Shaping a minibinder against a DjlA-like domain

An aspartate sits in a short loop between a valine and a glycine, a patch of negative charge in a site built mostly from helices. It belongs to our target, the co-chaperone DjlA N-terminal domain-containing protein from Myxococcota. All structures here are models, and every binding outcome is a prediction rather than a measurement.

Target sequence: MHEQDKAILQSLVSVAWADGAFEQREREMLEALIESFGASEEDAVEIRTYADKERTLEDIPLTELSADDRRLLIQHAVVLSWVDGVQHEKEIQFLERLREQLNIPEDEAKSLIEVANHRAKNLLKLLEEEAAKE

Starting binder, 74 residues: EEEESEELEEEIEKIMRIAFLPAMFQAELLMELEEDSGDDDEDLKEKAEKITDAAKKRVKRIKKKYKEAKEAAQ

Predicted complex (target, then binder):
């Protein structure tokens, strides 16, 4: 796994913690992301250990995130905000704080969020189709 | 009891979304990189397919756990 990918995963852990407690559901998310990023077992252990400690948005390793990494991160965060099946006002407010933390210009973030919201809605439909299968 | 069943069903739906959405989004990003880059196109496509298959398996596994939990609660 590239060092940038690890920084993105650590940042997503911090995002999950900042939105609330890190419980079993967030552990399932973490395992799915570890697999999706192609982490080695060594990297996976490091990420799981990182998640064992309470994190805040200030824990995001900004100096290790390129501009492209930050834009990927906010899009992942948008996707996560749909976990309840709808995007609540509190998630929208949280995404604004994340945008500020990542220093992404408002007009650029608006475009990224709009695309990510569209993708999230399509993925929710796909999930419904998959869940309907036996 | 009916209210508890609805809460359990909503909880399982959240877990399925959590297990599915981030993984599928990452798979979509890999496919976009494959389209925009000529490097390792077969590797990126194969990786995206594996992530997609794994995400679908997680949803199936979670549904099975929900069914078992619901039966145990009756």
């Amino acid at each position: 796994m590239h060092e940038q990918d690890k920084a993105i995963l650590q940042s997503l852990v911090s995002v999950a913690w900042a939105d609330g407690a890190f419980e079993q559901r967030e552990r399932e998310m973490l395992e799915a992301l570890i697999e999706s990023f192609g982490a080695s077992e060594e990297d996976a252990v490091e990420i799981r250990t990182y998640a064992d400690k309470e994190r805040t948005l200030e824990d995001i390793p900004l100096t290790e995130l390129s501009a492209d990494d930050r834009r990927l991160l906010i899009q992942h965060a948008v996707v996560l905000s749909w976990v309840d099946g709808v995007q609540h006002e509190k998630e929208i407010q949280f995404l604004e704080r994340l945008r500020e933390q990542l220093n992404i210009p408002e007009d650029e973030a608006k475009s990224l969020i709009e695309v990510a919201n569209h993708r999230a809605k399509n993925l929710l439909k796909l999930l419904e189709e998959e869940a309907a299968k036996e | 009891e009916e209210e508890e069943s609805e809460e359990l069903e909503e909880e399982i739906e959240k877990i399925m979304r959590i297990a599915f959405l981030p993984a599928m989004f990452q798979a979509e990003l890999l496919m976009e990189l494959e389209e925009d880059s000529g490097d390792d196109d077969e590797d990126l496509k194969e990786k995206a397919e594996k992530i997609t298959d794994a995400a679908k398996k997680r949803v199936k596994r979670i549904k099975k756990k929900y069914k078992e939990a619901k039966e145990a609660a009756q």

The binder's first helix lay against the target's helices and loop, while its second added contacts along the edge. Each variant was made from, and compared with, the best design so far.

Introduced into the starting design, R17N/Q26I produced a predicted loss in binding. Binder R17, in the first helix, had hydrogen bonded to the backbone of target V83 and D84 while reaching G85, L124 and L127. The shorter asparagine kept only V83 and L127. Isoleucine at 26 still touched target F37 but could not replace glutamine's hydrogen bond to target H76. Either loss could have mattered.

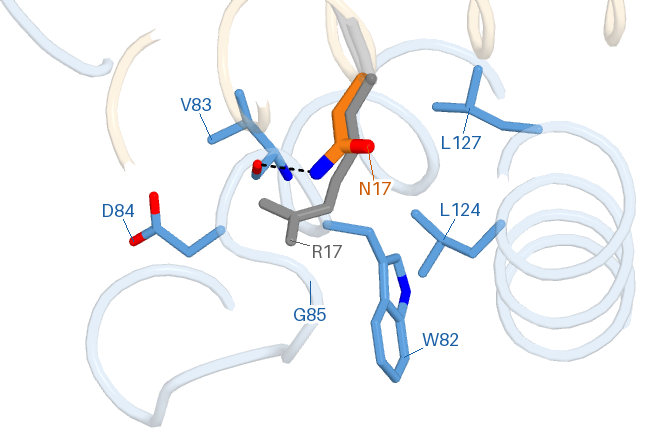
R17N beside target V83, D84 and L127, with the old side chain gray, the new one orange and the target's residues blue. Each close-up shows one of several predicted models, with close polar atoms joined by dashes; a bond that most other predictions lack is treated as absent in the text.

The A23L/L29M/E32W variant was predicted to bind about as readily as the start, and was not kept. Leucine at 23 reached target A32 and L33, methionine at 29 stayed on target L72, and tryptophan traded a salt bridge with target R119 for packing against it. Binder E28 picked up that bridge, so gains and losses may have cancelled.

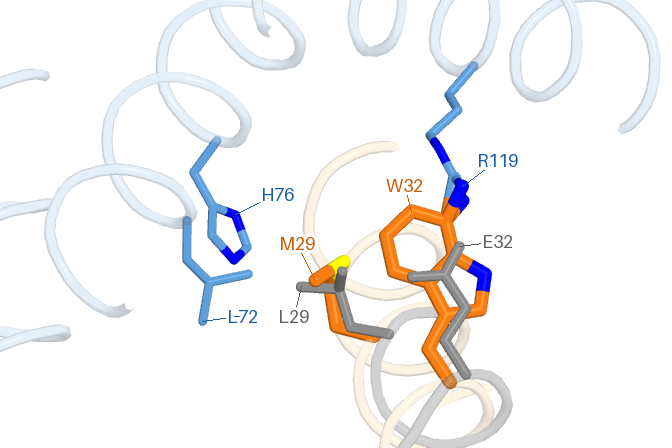
L29M and E32W with target L72, H76 and R119.

For R17S/K47S/K63D, predicted affinity declined. Serine at 17 held on to target V83 alone. In the second helix, aspartate at 63 lost lysine's hydrogen bonds to the backbone of target A131 and K133, while position 47 gave up only a glancing contact. Long, positive side chains probably suit backbone oxygens that short ones cannot reach.

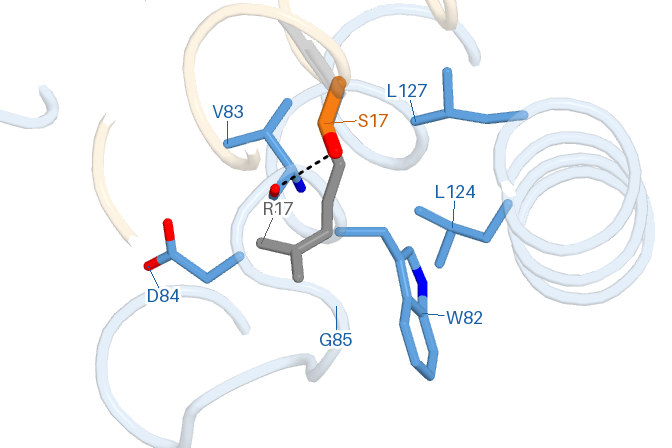
R17S with target V83, D84, G85 and L127.

The prediction for R17E/Q26E/K47V was a large loss of affinity. No reliable bound arrangement emerged, so the new contacts are unknown. Glutamate at 17 would bring negative charge toward target D84 and the loop's backbone oxygens, a plausible source of repulsion.

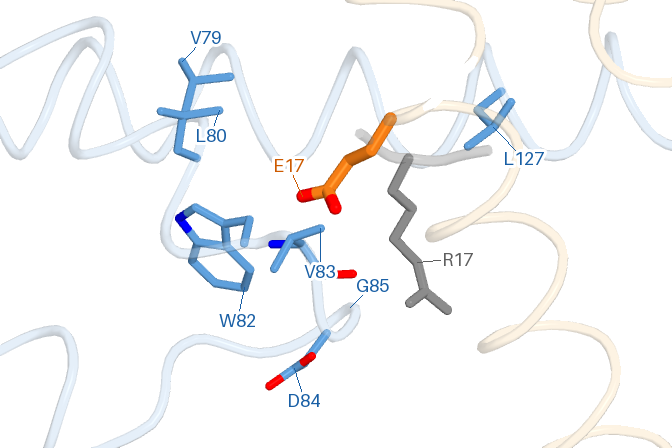
R17E, laid onto the earlier design's pose, with target V83, D84 and G85.

Introducing E11Y/R17Y/F25E produced a large drop in predicted binding, and the model could not place the binder with confidence. These substitutions removed E11's salt bridge to target R25, replaced the flexible arginine with a bulky ring, and put a charge where phenylalanine had covered target H76 and V79.

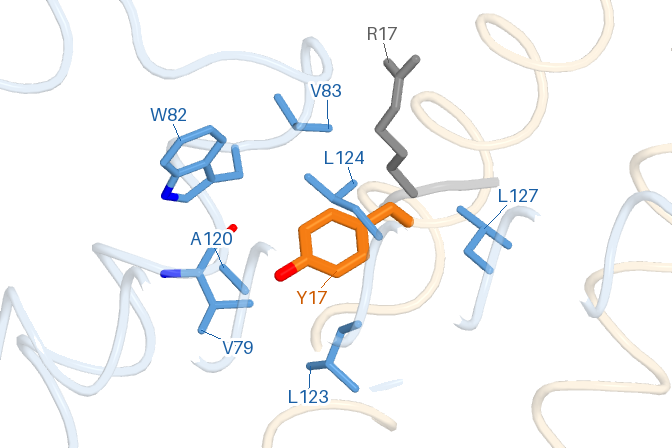
R17Y, overlaid on the earlier pose, with target W82, V83, L124 and L127.

The D36E/K47I variant was expected to associate about as readily as the start, which stayed in place. Binder position 36 had no lasting target contact either way, and K47 had only grazed target F37, so little was at stake.

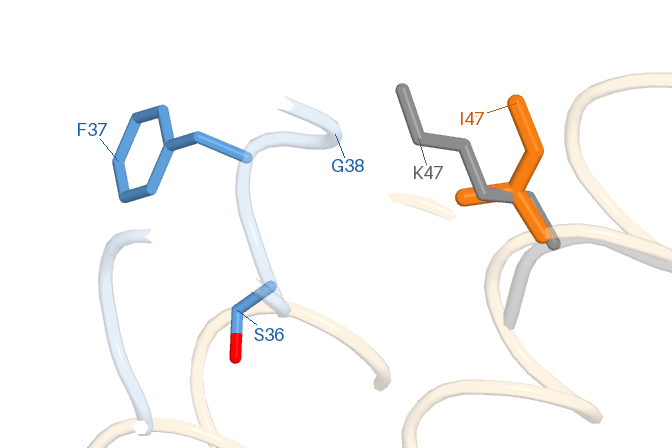
K47I near target S36, F37 and G38.

For F20M/L29S, predicted affinity fell steeply. Binder F20 had rested on target L126 and L127, but methionine reached only L127. Serine at 29 scarcely met target L72, where leucine had packed. Since methionine at 29 had been tolerated in an earlier combination, the likely trouble was lost hydrophobic coverage at one or both positions.

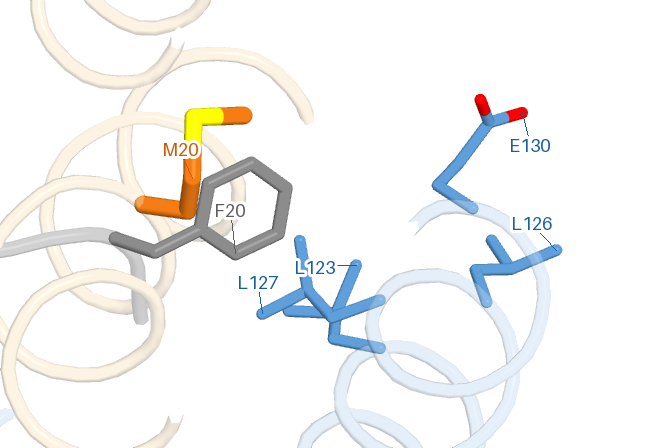
F20M with target L123, L126 and L127.

The predicted outcome for I15D/F25I/R58K was a gain of affinity, making it the best design so far. Isoleucine at 25 kept hydrophobic contact with target H76 and V79, and lysine at 58 preserved the salt bridge to target E35. Aspartate at 15 landed near the like charge of target E28. The smaller residue at 25 may have let the helix settle, as binder P22 now reached target A32, but the contacts do not clearly explain the gain.

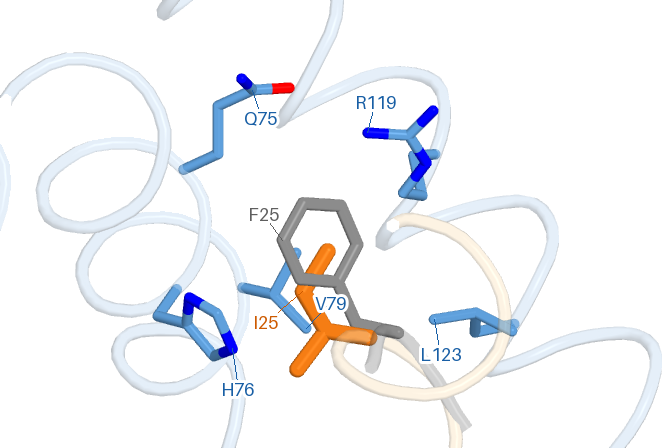
F25I with target Q75, H76, V79 and R119.

Added to this new design, P22A/I51T/A73L produced a large predicted loss in binding. Binder P22 had nestled among target M29, A32, L33 and L80, and alanine kept only A32 and L33. Threonine at 51 gained a hydrogen bond to the backbone of target S36, while position 73 stayed clear of the target. An underfilled hydrophobic pocket seems the likeliest cause.

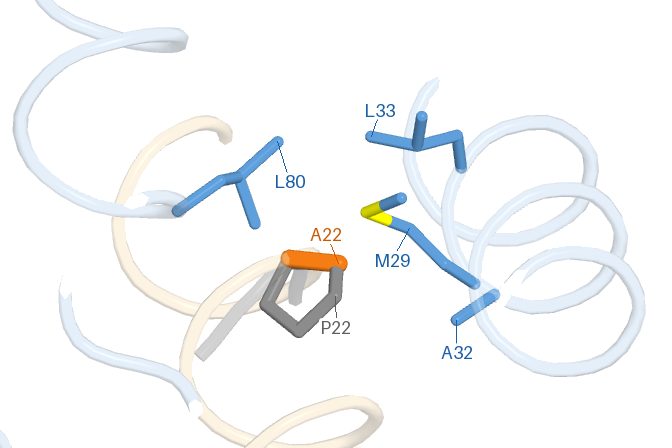
P22A with target M29, A32, L33 and L80.

The K14N/F20L/L21V variant was predicted to bind far less readily and yielded no trustworthy complex. Binder F20 had covered target L123, L126 and L127, and L21 had reached target V79, W82, L123 and L124. Shrinking both plausibly hollowed out the interface, although K14N also removed a salt bridge to target D84.

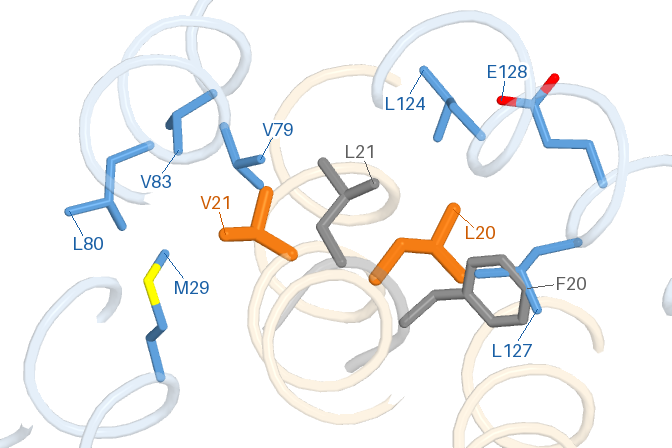
L21V and F20L with target V79, V83, L124 and L127.

For I12M/K60R/K70I, predicted affinity improved, and all three were carried forward. In the second helix, arginine at 60 formed a salt bridge with target E130, where lysine had made no stable contact. Positions 12 and 70 stayed off the target. Arginine's longer reach is the visible explanation, though it was not tested alone.

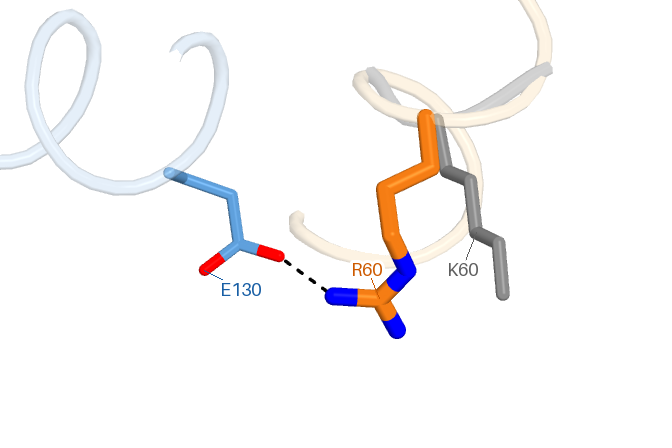
K60R with target E130.

M16E/R17V/E28D gave a large predicted loss of affinity, with no dependable binding geometry. It put a charge where binder M16 had met target L127 and A131, removed the arginine side chain that gripped the loop, and shortened binder E28, which had paired with target R119.

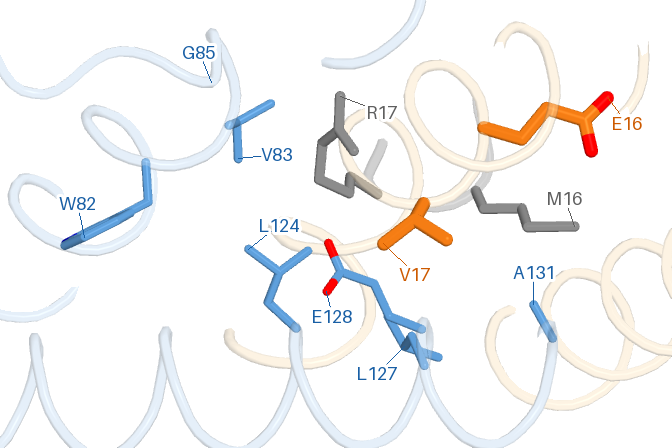
R17V and M16E, with target V83, G85, L127 and A131.

Introducing E1S/K14L produced a predicted gain in binding, and this became the best design so far. By this stage, binder K14 sat close to the positive charge of target R25. Leucine only brushed target R25, V83 and D84, and the binder's first residue stayed away from the interface. Relief of repulsion is a more likely explanation than new packing.

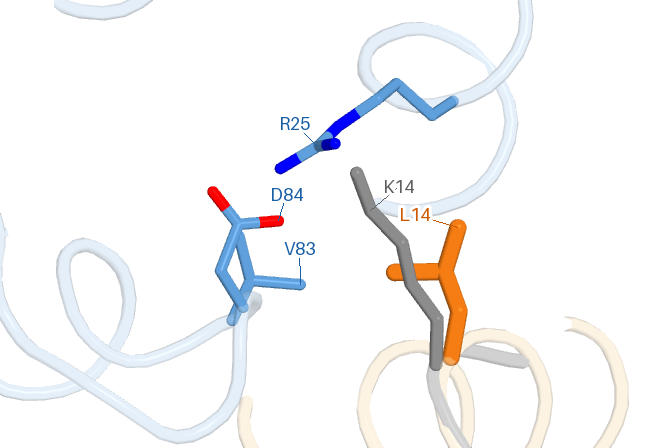
K14L with target R25, V83 and D84.

The M16Q/P22A/Q26R variant was expected to associate far less readily, and the binder shifted on the target. Polar glutamine at 16 lost target L127, alanine at 22 withdrew from target A32, L33 and L80, and arginine at 26 kept none of glutamine's contacts with target S36, F37 and H76.

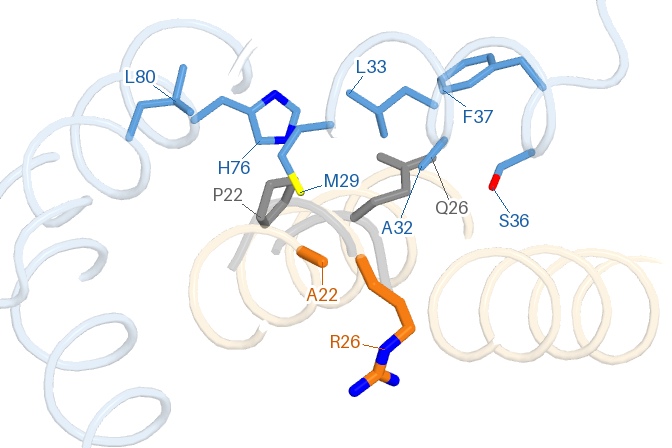
P22A and Q26R with target M29, L33, F37, H76 and L80.

For P22A/Q26R/I51T, predicted affinity declined. Alanine again lost target L80, and position 51 left target S36. Arginine at 26 found a salt bridge with target D5 but gave up the hydrogen bond to target H76. The drop was milder than in the previous variant, hinting that keeping binder M16 helped, though position 51 also differed.

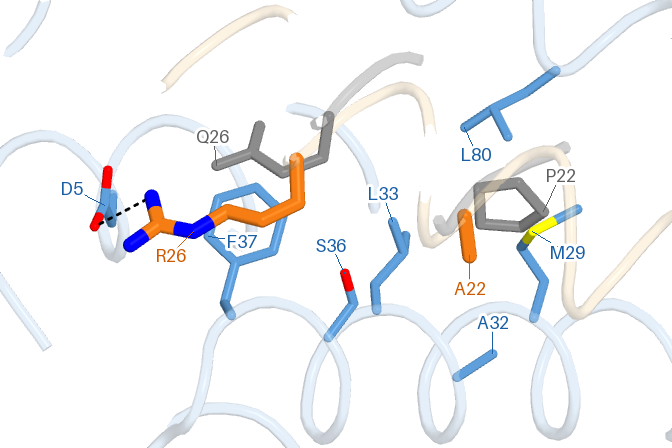
P22A and Q26R with target D5, L33, F37 and L80.

The prediction for M16Q/Q26R/E32D was a large loss of affinity, without a credible docked structure. Binder P22 was intact here, so changes elsewhere were enough. Candidates include the hydrophobic contact at 16, the hydrogen bond at 26 and binder E32's salt bridge to target R119.

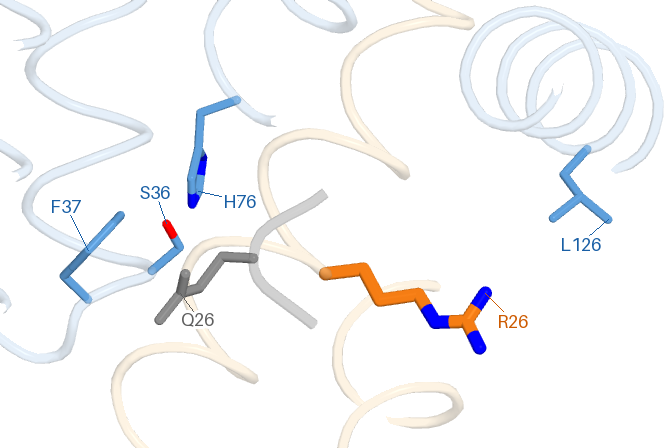
Q26R, placed on the earlier pose, with target S36, F37 and H76.

The overall best was the E1S/K14L variant, which carried E1S/I12M/K14L/I15D/F25I/R58K/K60R/K70I relative to the start. It was predicted to bind far better, with a confidently modelled interface.

Final sequence: SEEESEELEEEMELDMRIAFLPAMIQAELLMELEEDSGDDDEDLKEKAEKITDAAKKKVRRIKKKYKEAIEAAQ

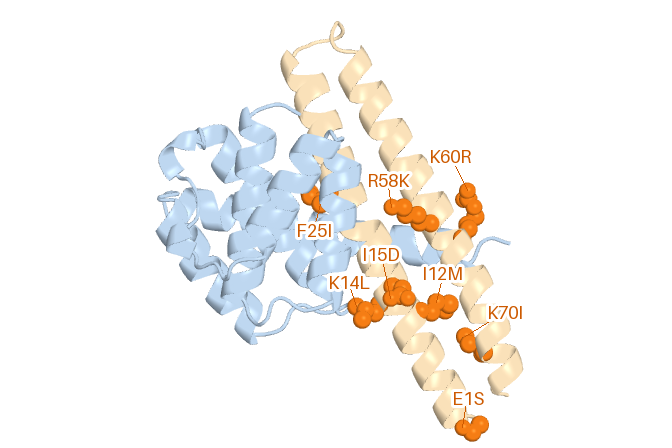
The final complex, with the target pale blue, the binder pale orange and side chains that differ from the start as orange spheres.

Because substitutions came in groups, the lessons for single positions are inferences. The predictions favor a hydrophobic face on the binder's first helix: M16 and F20 over target L127, L21 against target V79 and W82, P22 beside target L33 and L80, isoleucine at 25 on target V79, and leucine or methionine at 29 on target L72. Around that face, they favor arginine at 17 for the target's V83 and D84 backbone, and glutamine at 26 for target H76. Every variant that replaced either was predicted to bind worse.

At the rim, the predictions favor complementary charge, with binder E28 and E32 facing target R119, K58 facing target E35 and R60 facing target E130, while binder K63 reaches the backbone near the target's C-terminus. They argue against a positive charge at 14 beside target R25, smaller side chains at 20 through 22, and polar replacements at 16, 25 or 29.